Researcher: The target is a Cupin 2 conserved barrel domain-containing protein from Lactobacillales: MKLNLPELVNYHNQQIASRSLAKKLGITAQMLVYALDEGESISQESSSQVKLIEVLEGDLAVELADNTKETLSALDLLTIPAGQKHGLMALTRCKFLQLEL

The starting binder is a nanobody: QVQLQESGGGLVQAGGSLRLSCAASGRISGLNVSGWYRQAPGKEREFVATIDFFDKPDYADSVKGRFTISRDNAKNTVYLQMNSLKPEDTAVYYCAAIGYKYNRATGKLIPISAYWGQGTQVTVSS

Co-folded model of the target and the binder:
Amino acid sequence: MKLNLPELVNYHNQQIASRSLAKKLGITAQMLVYALDEGESISQESSSQVKLIEVLEGDLAVELADNTKETLSALDLLTIPAGQKHGLMALTRCKFLQLEL
Amino acid sequence: QVQLQESGGGLVQAGGSLRLSCAASGRISGLNVSGWYRQAPGKEREFVATIDFFDKPDYADSVKGRFTISRDNAKNTVYLQMNSLKPEDTAVYYCAAIGYKYNRATGKLIPISAYWGQGTQVTVSS
């Protein structure tokens, strides 16, 4: 099955949109595509699994547990260890893939 | 033109609680840092609390543990829950918001707007 990931979600003013792909792809790992309007954020959270974030378009700020900040642009990939708190914020309108393994 | 309007001020006895609200009349930049400041008679305006891009709060030492800042971006509203109020908390409380834009060429956030409310009086009686 071939998917164009950015086309699976649309931007909406002052909103976050997402789409889960696990069932569609027949996989057990959680896999989501996100679209964030500029300035939208996902508050500090953690996962029991390793999280992979790959930016598809735009610019995403990530705050890590030690208050280190990363800026991800198109094609950048970031891994977040299991149990590590992190926050996400769209510096510009952005779309990203999130996978939990 | 965005306008900020505070509400929820009033007279309360020491030990009491109030919740301030700050509603924006329109859309502030999606990237904003919002906060509360206060000014007592004869004193300079002082910082009370801010909430940043990641919804992380910061507080003045004098209010830590008693005040809580929060934000509802869907309603363009910032709140200040004030508990265990003391007479020294008596002041006019102003909300403020600073909007930013990301400059991809420099990798920096640039302030592009600043808004202040008209203030709401909080009076704490002994």

With each chain numbered sequentially, where do they meet?

Modeller: Mostly on the target's strands. The binder's Leu31 in CDR1 and Phe53 and Phe54 in CDR2 gather around target Met89, while its Tyr102 in CDR3 lies against target Leu91. Binder Lys56, Lys101 and Arg104 form salt bridges with target Glu63, Glu38 and Asp59, respectively. The structures and all effects on binding are computed predictions rather than measurements. Each trial alters the template, meaning the best binder so far.

Researcher: What happens with phenylalanine in place of Leu31 and lysine in place of Arg104?

Modeller: Predicted affinity is lower. Leu31 fits against target Gly39, Met89 and Leu91, and Arg104 pairs with target Asp59. A ring may be too bulky, or lysine may pair less well, but the variant has no reliable placement to check.

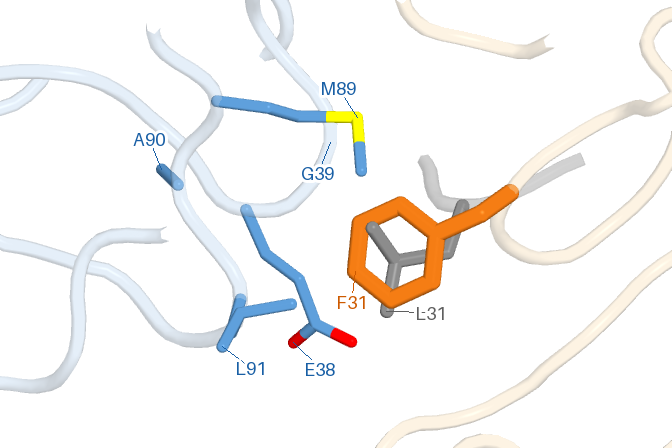
Phenylalanine in place of Leu31 near target Met89 and Leu91, with the old side chain gray, the new orange and the target blue. Here and below, any dashes link polar atoms that lie close in one sampled model; some don't hold up in repeat predictions, and the text doesn't count them.

Researcher: And asparagine in place of Arg27, with leucine in place of Lys56?

Modeller: That scores far below the template. Arg27 rests on target Gln14, while Lys56 pairs with target Glu63 and hydrogen-bonds to target Asn67. The new contacts are uncertain, though asparagine has less reach and leucine's side chain can make neither polar bond.

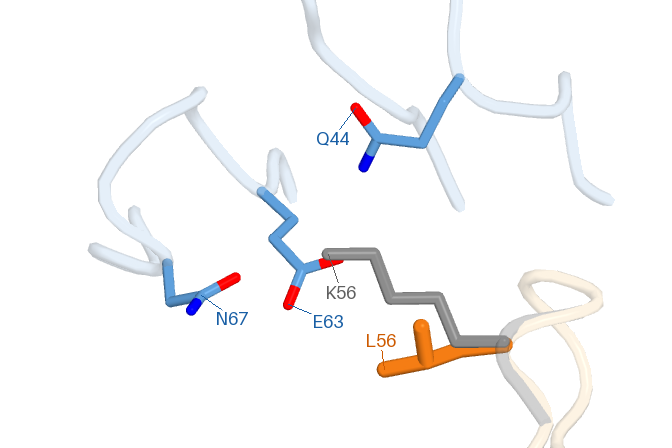
Leucine in place of Lys56, overlaid on the template's pose, near target Glu63 and Asn67.

Researcher: What about tyrosine in place of Arg27 and isoleucine in place of Phe54?

Modeller: The pair is predicted to be damaging. Arg27 meets only target Gln14, whereas Phe54 spreads across the target's Ala61, Glu63, Lys69 and Gly87 through Met89. Isoleucine may cover that surface poorly, but the pose is unresolved and either swap could be responsible.

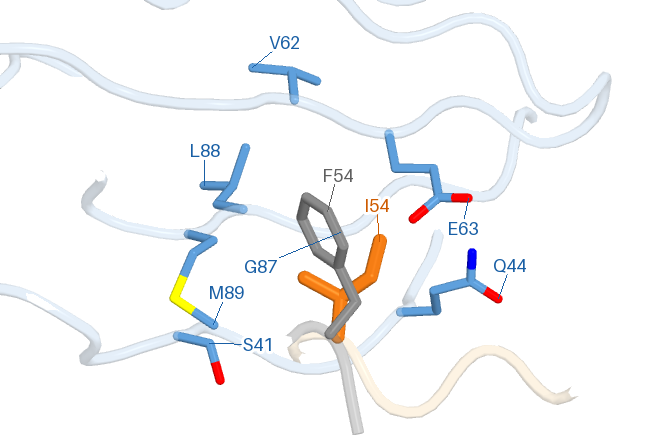
Isoleucine in place of Phe54, near target Glu63, Gly87 and Met89.

Researcher: How does threonine in place of Lys56 fare?

Modeller: Predicted affinity is higher, and this becomes the template. Lysine's salt bridge to target Glu63 and its contacts with target Gln44 and Asn67 give way to a hydrogen bond with Glu63. The salt bridge therefore seems dispensable, although the contacts alone don't explain the gain.

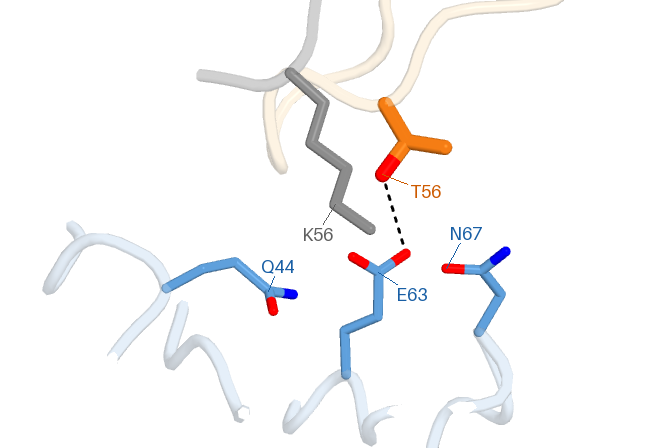
Threonine in place of Lys56, beside target Gln44, Glu63 and Asn67.

Researcher: Suppose there is valine in place of Phe53, valine in place of Thr56 and lysine in place of Tyr102?

Modeller: Together they are predicted to be very damaging, with no dependable pose. In the template, Phe53 touches target Met89, Thr56 bonds to target Glu63, and Tyr102 lies on target Asp59, Leu91 and Thr92. Losing either ring or threonine's hydroxyl could contribute.

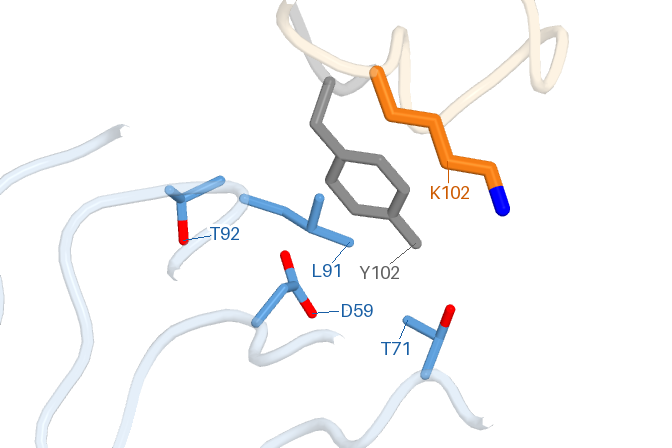
Lysine in place of Tyr102, near target Asp59, Leu91 and Thr92.

Researcher: What does arginine in place of Phe54 do alone?

Modeller: Predicted affinity is much lower. Phenylalanine lies across the target strands carrying Ala61 and Met89, and the variant cannot be placed with confidence. Even with target Glu63 nearby, this patch appears to prefer a nonpolar ring to a flexible positive charge.

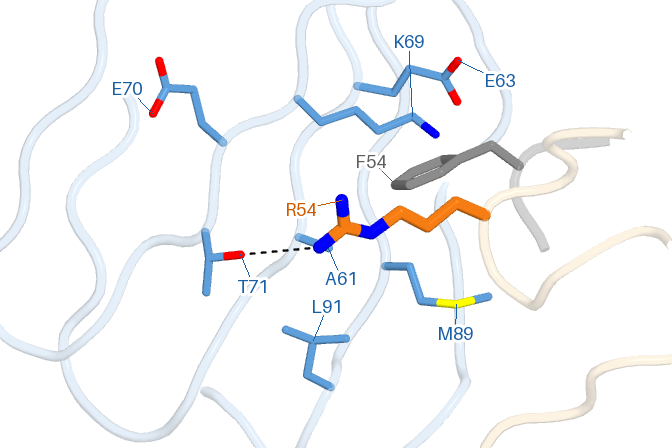
Arginine in place of Phe54, near target Ala61, Glu63 and Met89.

Researcher: Take isoleucine in place of Leu31, tyrosine in place of Asp52 and valine in place of Gly99.

Modeller: This scores above the template, and all three swaps carry forward. Ile31 touches target Glu38, Met89 and Leu91, as leucine does. Removing Asp52 ends both a salt bridge with target Lys69 and a close approach to the like-charged target Glu63. Neither Tyr52 nor Val99 holds a lasting target contact. Elsewhere, binder Arg27 gains a hydrogen bond to the backbone of target Gln14, while binder Phe54 loses target Ala61, Val62 and Lys69. The beta-branched isoleucine and valine might stiffen their loops, but no swap can be credited alone.

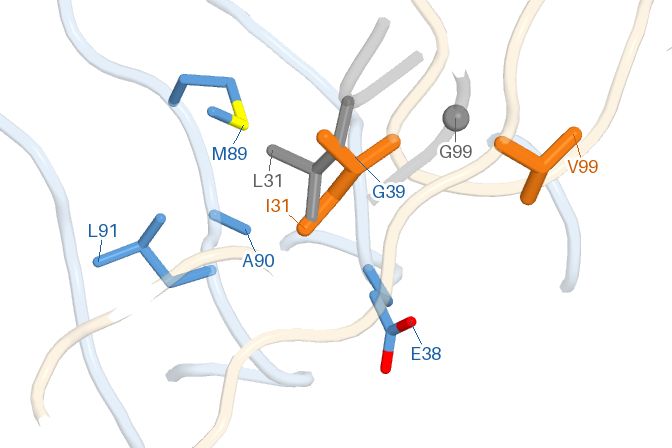
Isoleucine in place of Leu31 and valine in place of Gly99, with target Glu38, Met89 and Leu91.

Researcher: What about aspartate in place of Tyr52 and lysine in place of Thr56?

Modeller: Predicted affinity is higher, making this the template. Tyr52 has no stable partner and Thr56 by now only grazes target Glu63. In their place, Asp52 brushes target Lys69 and Lys56 hydrogen-bonds to target Asn67, while binder Phe54 regains target Ala61. Since threonine scores above lysine in the earlier setting, either context matters or aspartate supplies the gain.

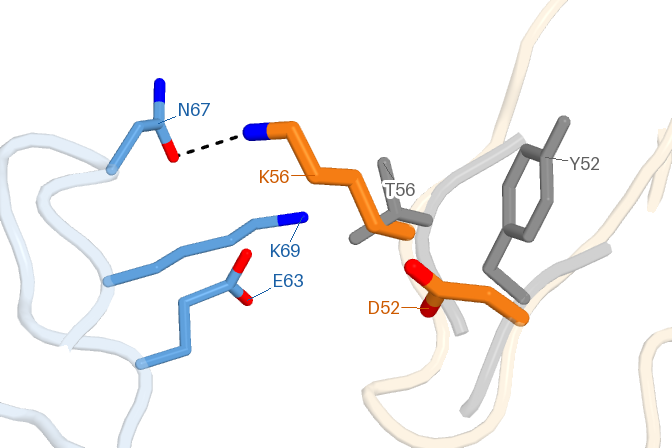
Lysine in place of Thr56 and aspartate in place of Tyr52, near target Glu63, Asn67 and Lys69.

Researcher: And arginine in place of Phe53, with tyrosine in place of Phe54?

Modeller: The variant scores far below the template. Arg53 still meets target Met89, Tyr54 keeps phenylalanine's partners except target Ala61, and binder Asp52 comes close to the negative target Glu63. With so much contact retained, the cost may lie in that repulsion or in burying polar groups around the methionine.

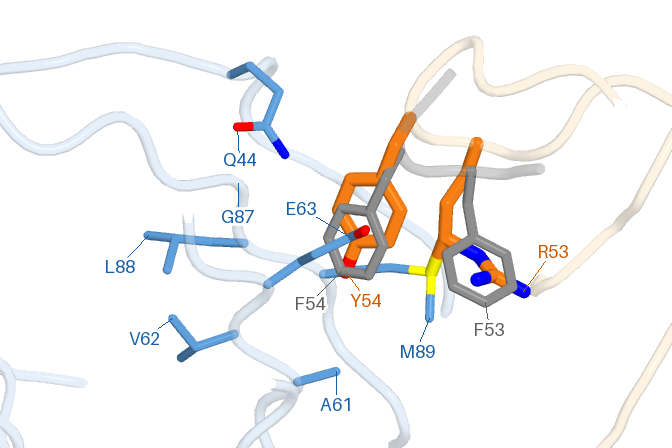
Tyrosine in place of Phe54 and arginine in place of Phe53, near target Ala61, Glu63 and Met89.

Researcher: How about tyrosine in place of Gly30 and tryptophan in place of Phe54?

Modeller: They are predicted to be strongly damaging. Gly30 skims target Glu38 and Gly39, whereas Tyr30 covers target Gly39 through Ser41. Trp54 adds target Val62 and Lys69 but loses Leu88. Other contacts shift too, with binder Ser29 leaving target Gln14 and binder Ile31 leaving target Glu38. The added bulk may disturb the fit even as it touches more surface.

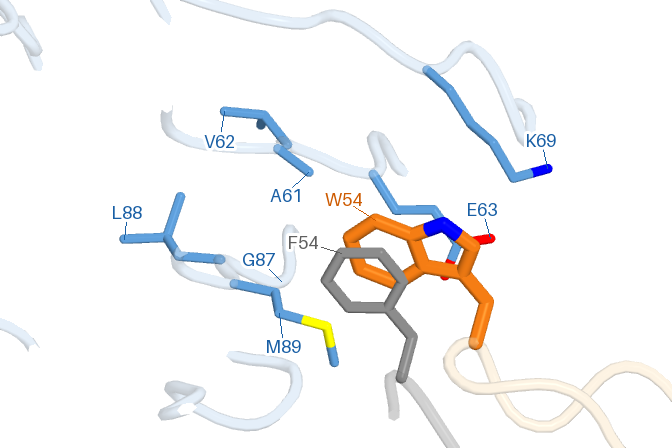
Tryptophan in place of Phe54, among target Val62, Lys69, Leu88 and Met89.

Researcher: What follows from asparagine in place of Arg27 and valine in place of Lys56?

Modeller: Lower predicted affinity. In this template, Arg27 bonds to the backbone of target Gln14 and forms a salt bridge with target Glu40, but asparagine hardly reaches Gln14. Valine trades lysine's hydrogen bond to target Asn67 for glancing contacts. Either loss of polar bonding could account for it.

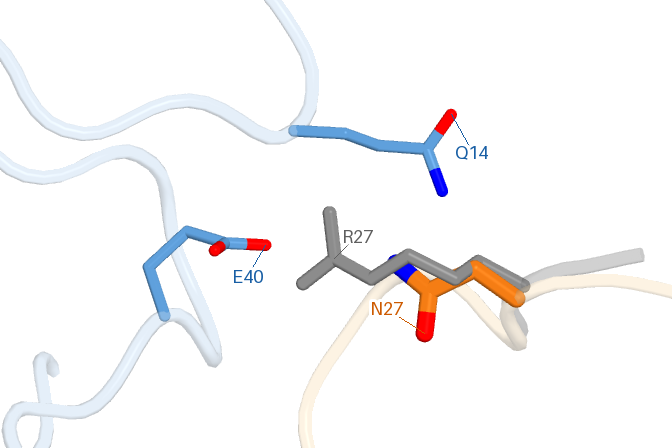
Asparagine in place of Arg27, with target Gln14 and Glu40.

Researcher: Consider arginine in place of Ile31, methionine in place of Phe53 and threonine in place of Tyr102.

Modeller: Predicted affinity is far lower, and no trustworthy pose emerges. Between them, the original residues cover target Met89 and Leu91. Adding a charge while removing two rings probably breaks up that hydrophobic cover, though the effects cannot be separated.

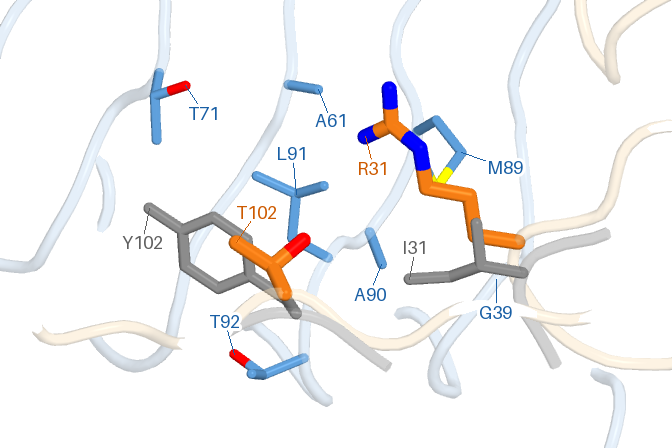
Arginine in place of Ile31 and threonine in place of Tyr102, overlaid on the template's pose, near target Met89 and Leu91.

Researcher: What about just asparagine in place of Gly30?

Modeller: It scores below the template. Asparagine hydrogen-bonds to the backbone of target Gly39, which glycine only skims, and binder Asp52 gains a salt bridge with target Lys69. However, the target's Gln14 loses its hydrogen bond from binder Arg27 and its contact with binder Ser29, and binder Ile31 shifts from target Glu38 to Gly39. A side chain here seems to unsettle CDR1.

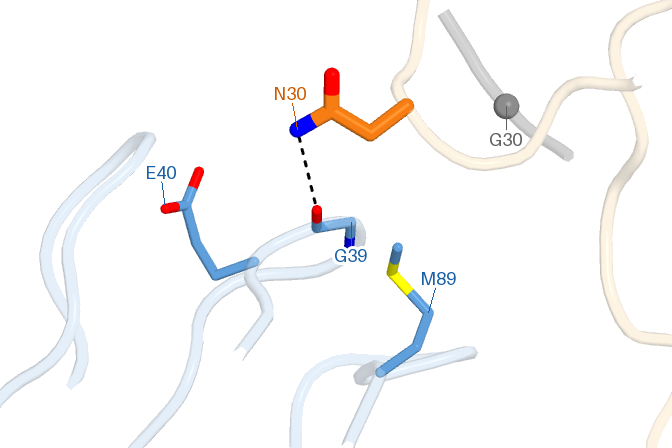
Asparagine in place of Gly30, with the template overlaid on the new pose, near target Gly39 and Glu40.

Researcher: And tryptophan in place of Phe54, with glutamate in place of Tyr102?

Modeller: That combination is predicted to be severely damaging, and its geometry is uncertain. Tyr102 rests on target Asp59 and Leu91, so glutamate could repel the first and cover the second poorly. Tryptophan may also crowd the strand surface that Phe54 occupies.

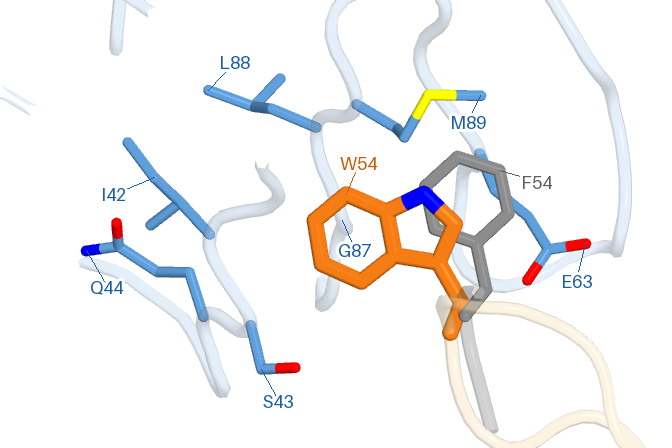
Tryptophan in place of Phe54, overlaid on the template's pose, near target Glu63, Gly87 and Met89.

Researcher: How does histidine in place of Asn32 do?

Modeller: It is predicted to be tolerated, scoring about level with the template, which stays as it is. Neither side chain engages the target consistently, which may be why the swap matters little.

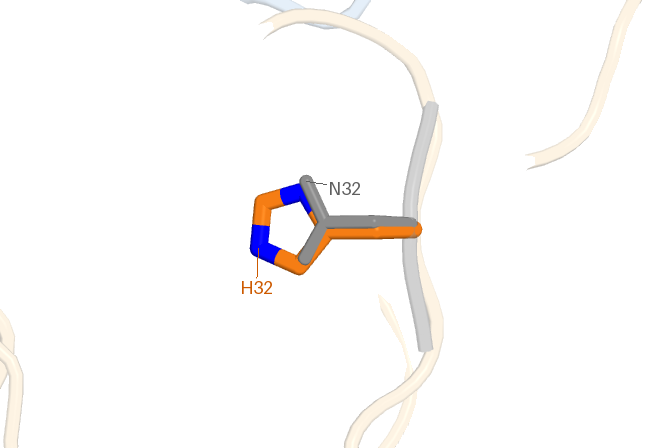
Histidine in place of Asn32, with no target residue close enough to draw.

Researcher: What about leucine in place of Ile28, tyrosine in place of Ser29 and arginine in place of Lys101?

Modeller: Predicted affinity is lower. Leu28 loses a faint contact with target Gln14, which Tyr29 touches just as serine does. Arg101 keeps the positive charge but loses lysine's packing and salt bridge with target Glu38. That is a plausible cause, though this trial doesn't isolate it.

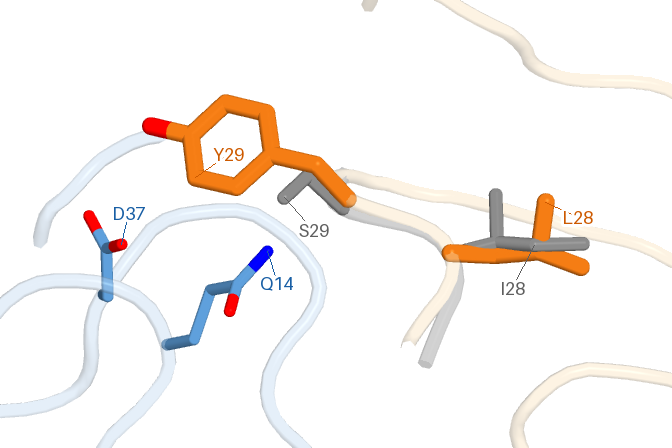
Tyrosine in place of Ser29 and leucine in place of Ile28, near target Gln14 and Asp37.

Researcher: And leucine in place of Ile31, with glutamine in place of Lys56?

Modeller: This scores below the template. Leu31 keeps target Met89 and Leu91 but exchanges Glu38 for Gly39. Gln56 leans on target Glu63 without lysine's hydrogen bond to target Asn67. Either change may matter, and extra packing by binder Phe54, Tyr102 and Arg104 apparently fails to compensate.

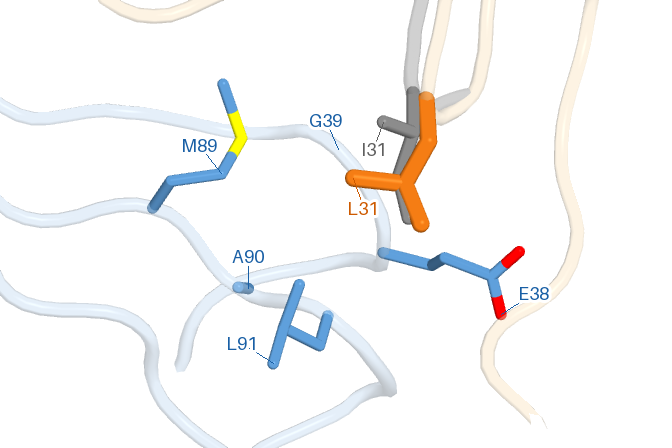
Leucine in place of Ile31, near target Glu38, Gly39, Met89 and Leu91.

Researcher: Which design ranks highest overall?

Modeller: The template from the eighth trial: QVQLQESGGGLVQAGGSLRLSCAASGRISGINVSGWYRQAPGKEREFVATIDFFDKPDYADSVKGRFTISRDNAKNTVYLQMNSLKPEDTAVYYCAAIVYKYNRATGKLIPISAYWGQGTQVTVSS

Its predicted affinity is far higher than the starting binder's. It differs only by isoleucine in place of Leu31 and valine in place of Gly99, and neither swap is tested alone.

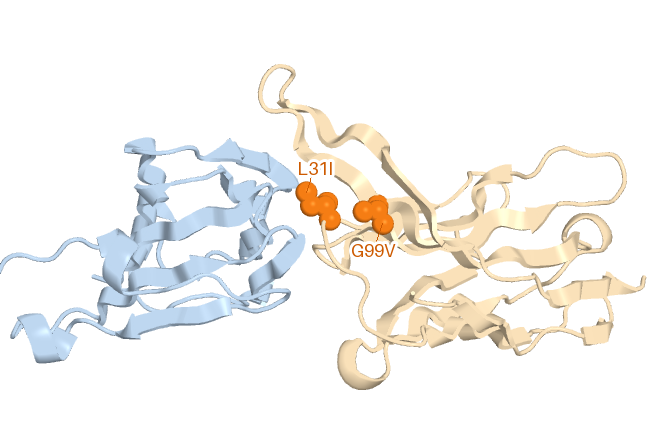
The final complex, with the target pale blue, the binder pale orange and side chains that differ from the start as orange spheres.

Researcher: So what does this target want from a binder?

Modeller: The predictions favor hydrophobic cover over the target's Met89, Leu91 and neighboring strand surface, supplied by the binder's Ile31 and the rings of Phe53, Phe54 and Tyr102. The evidence is most direct for Phe54, since the others change only in combination. Binder Val99 belongs to the favored pair of swaps, perhaps by shaping CDR3.

Around that center, they favor long, positive side chains that reach polar partners: binder Arg27 to target Gln14 and Glu40, binder Lys101 to target Glu38, and binder Arg104 to target Asp59. Binder position 56 does best when it makes a hydrogen bond, through lysine or threonine depending on the design, and position 30 does best as glycine.

They disfavor charge or extra bulk in the hydrophobic center, loss of its rings, and combinations that strip away the surrounding polar bonds. Added contacts alone are no sign of higher predicted affinity.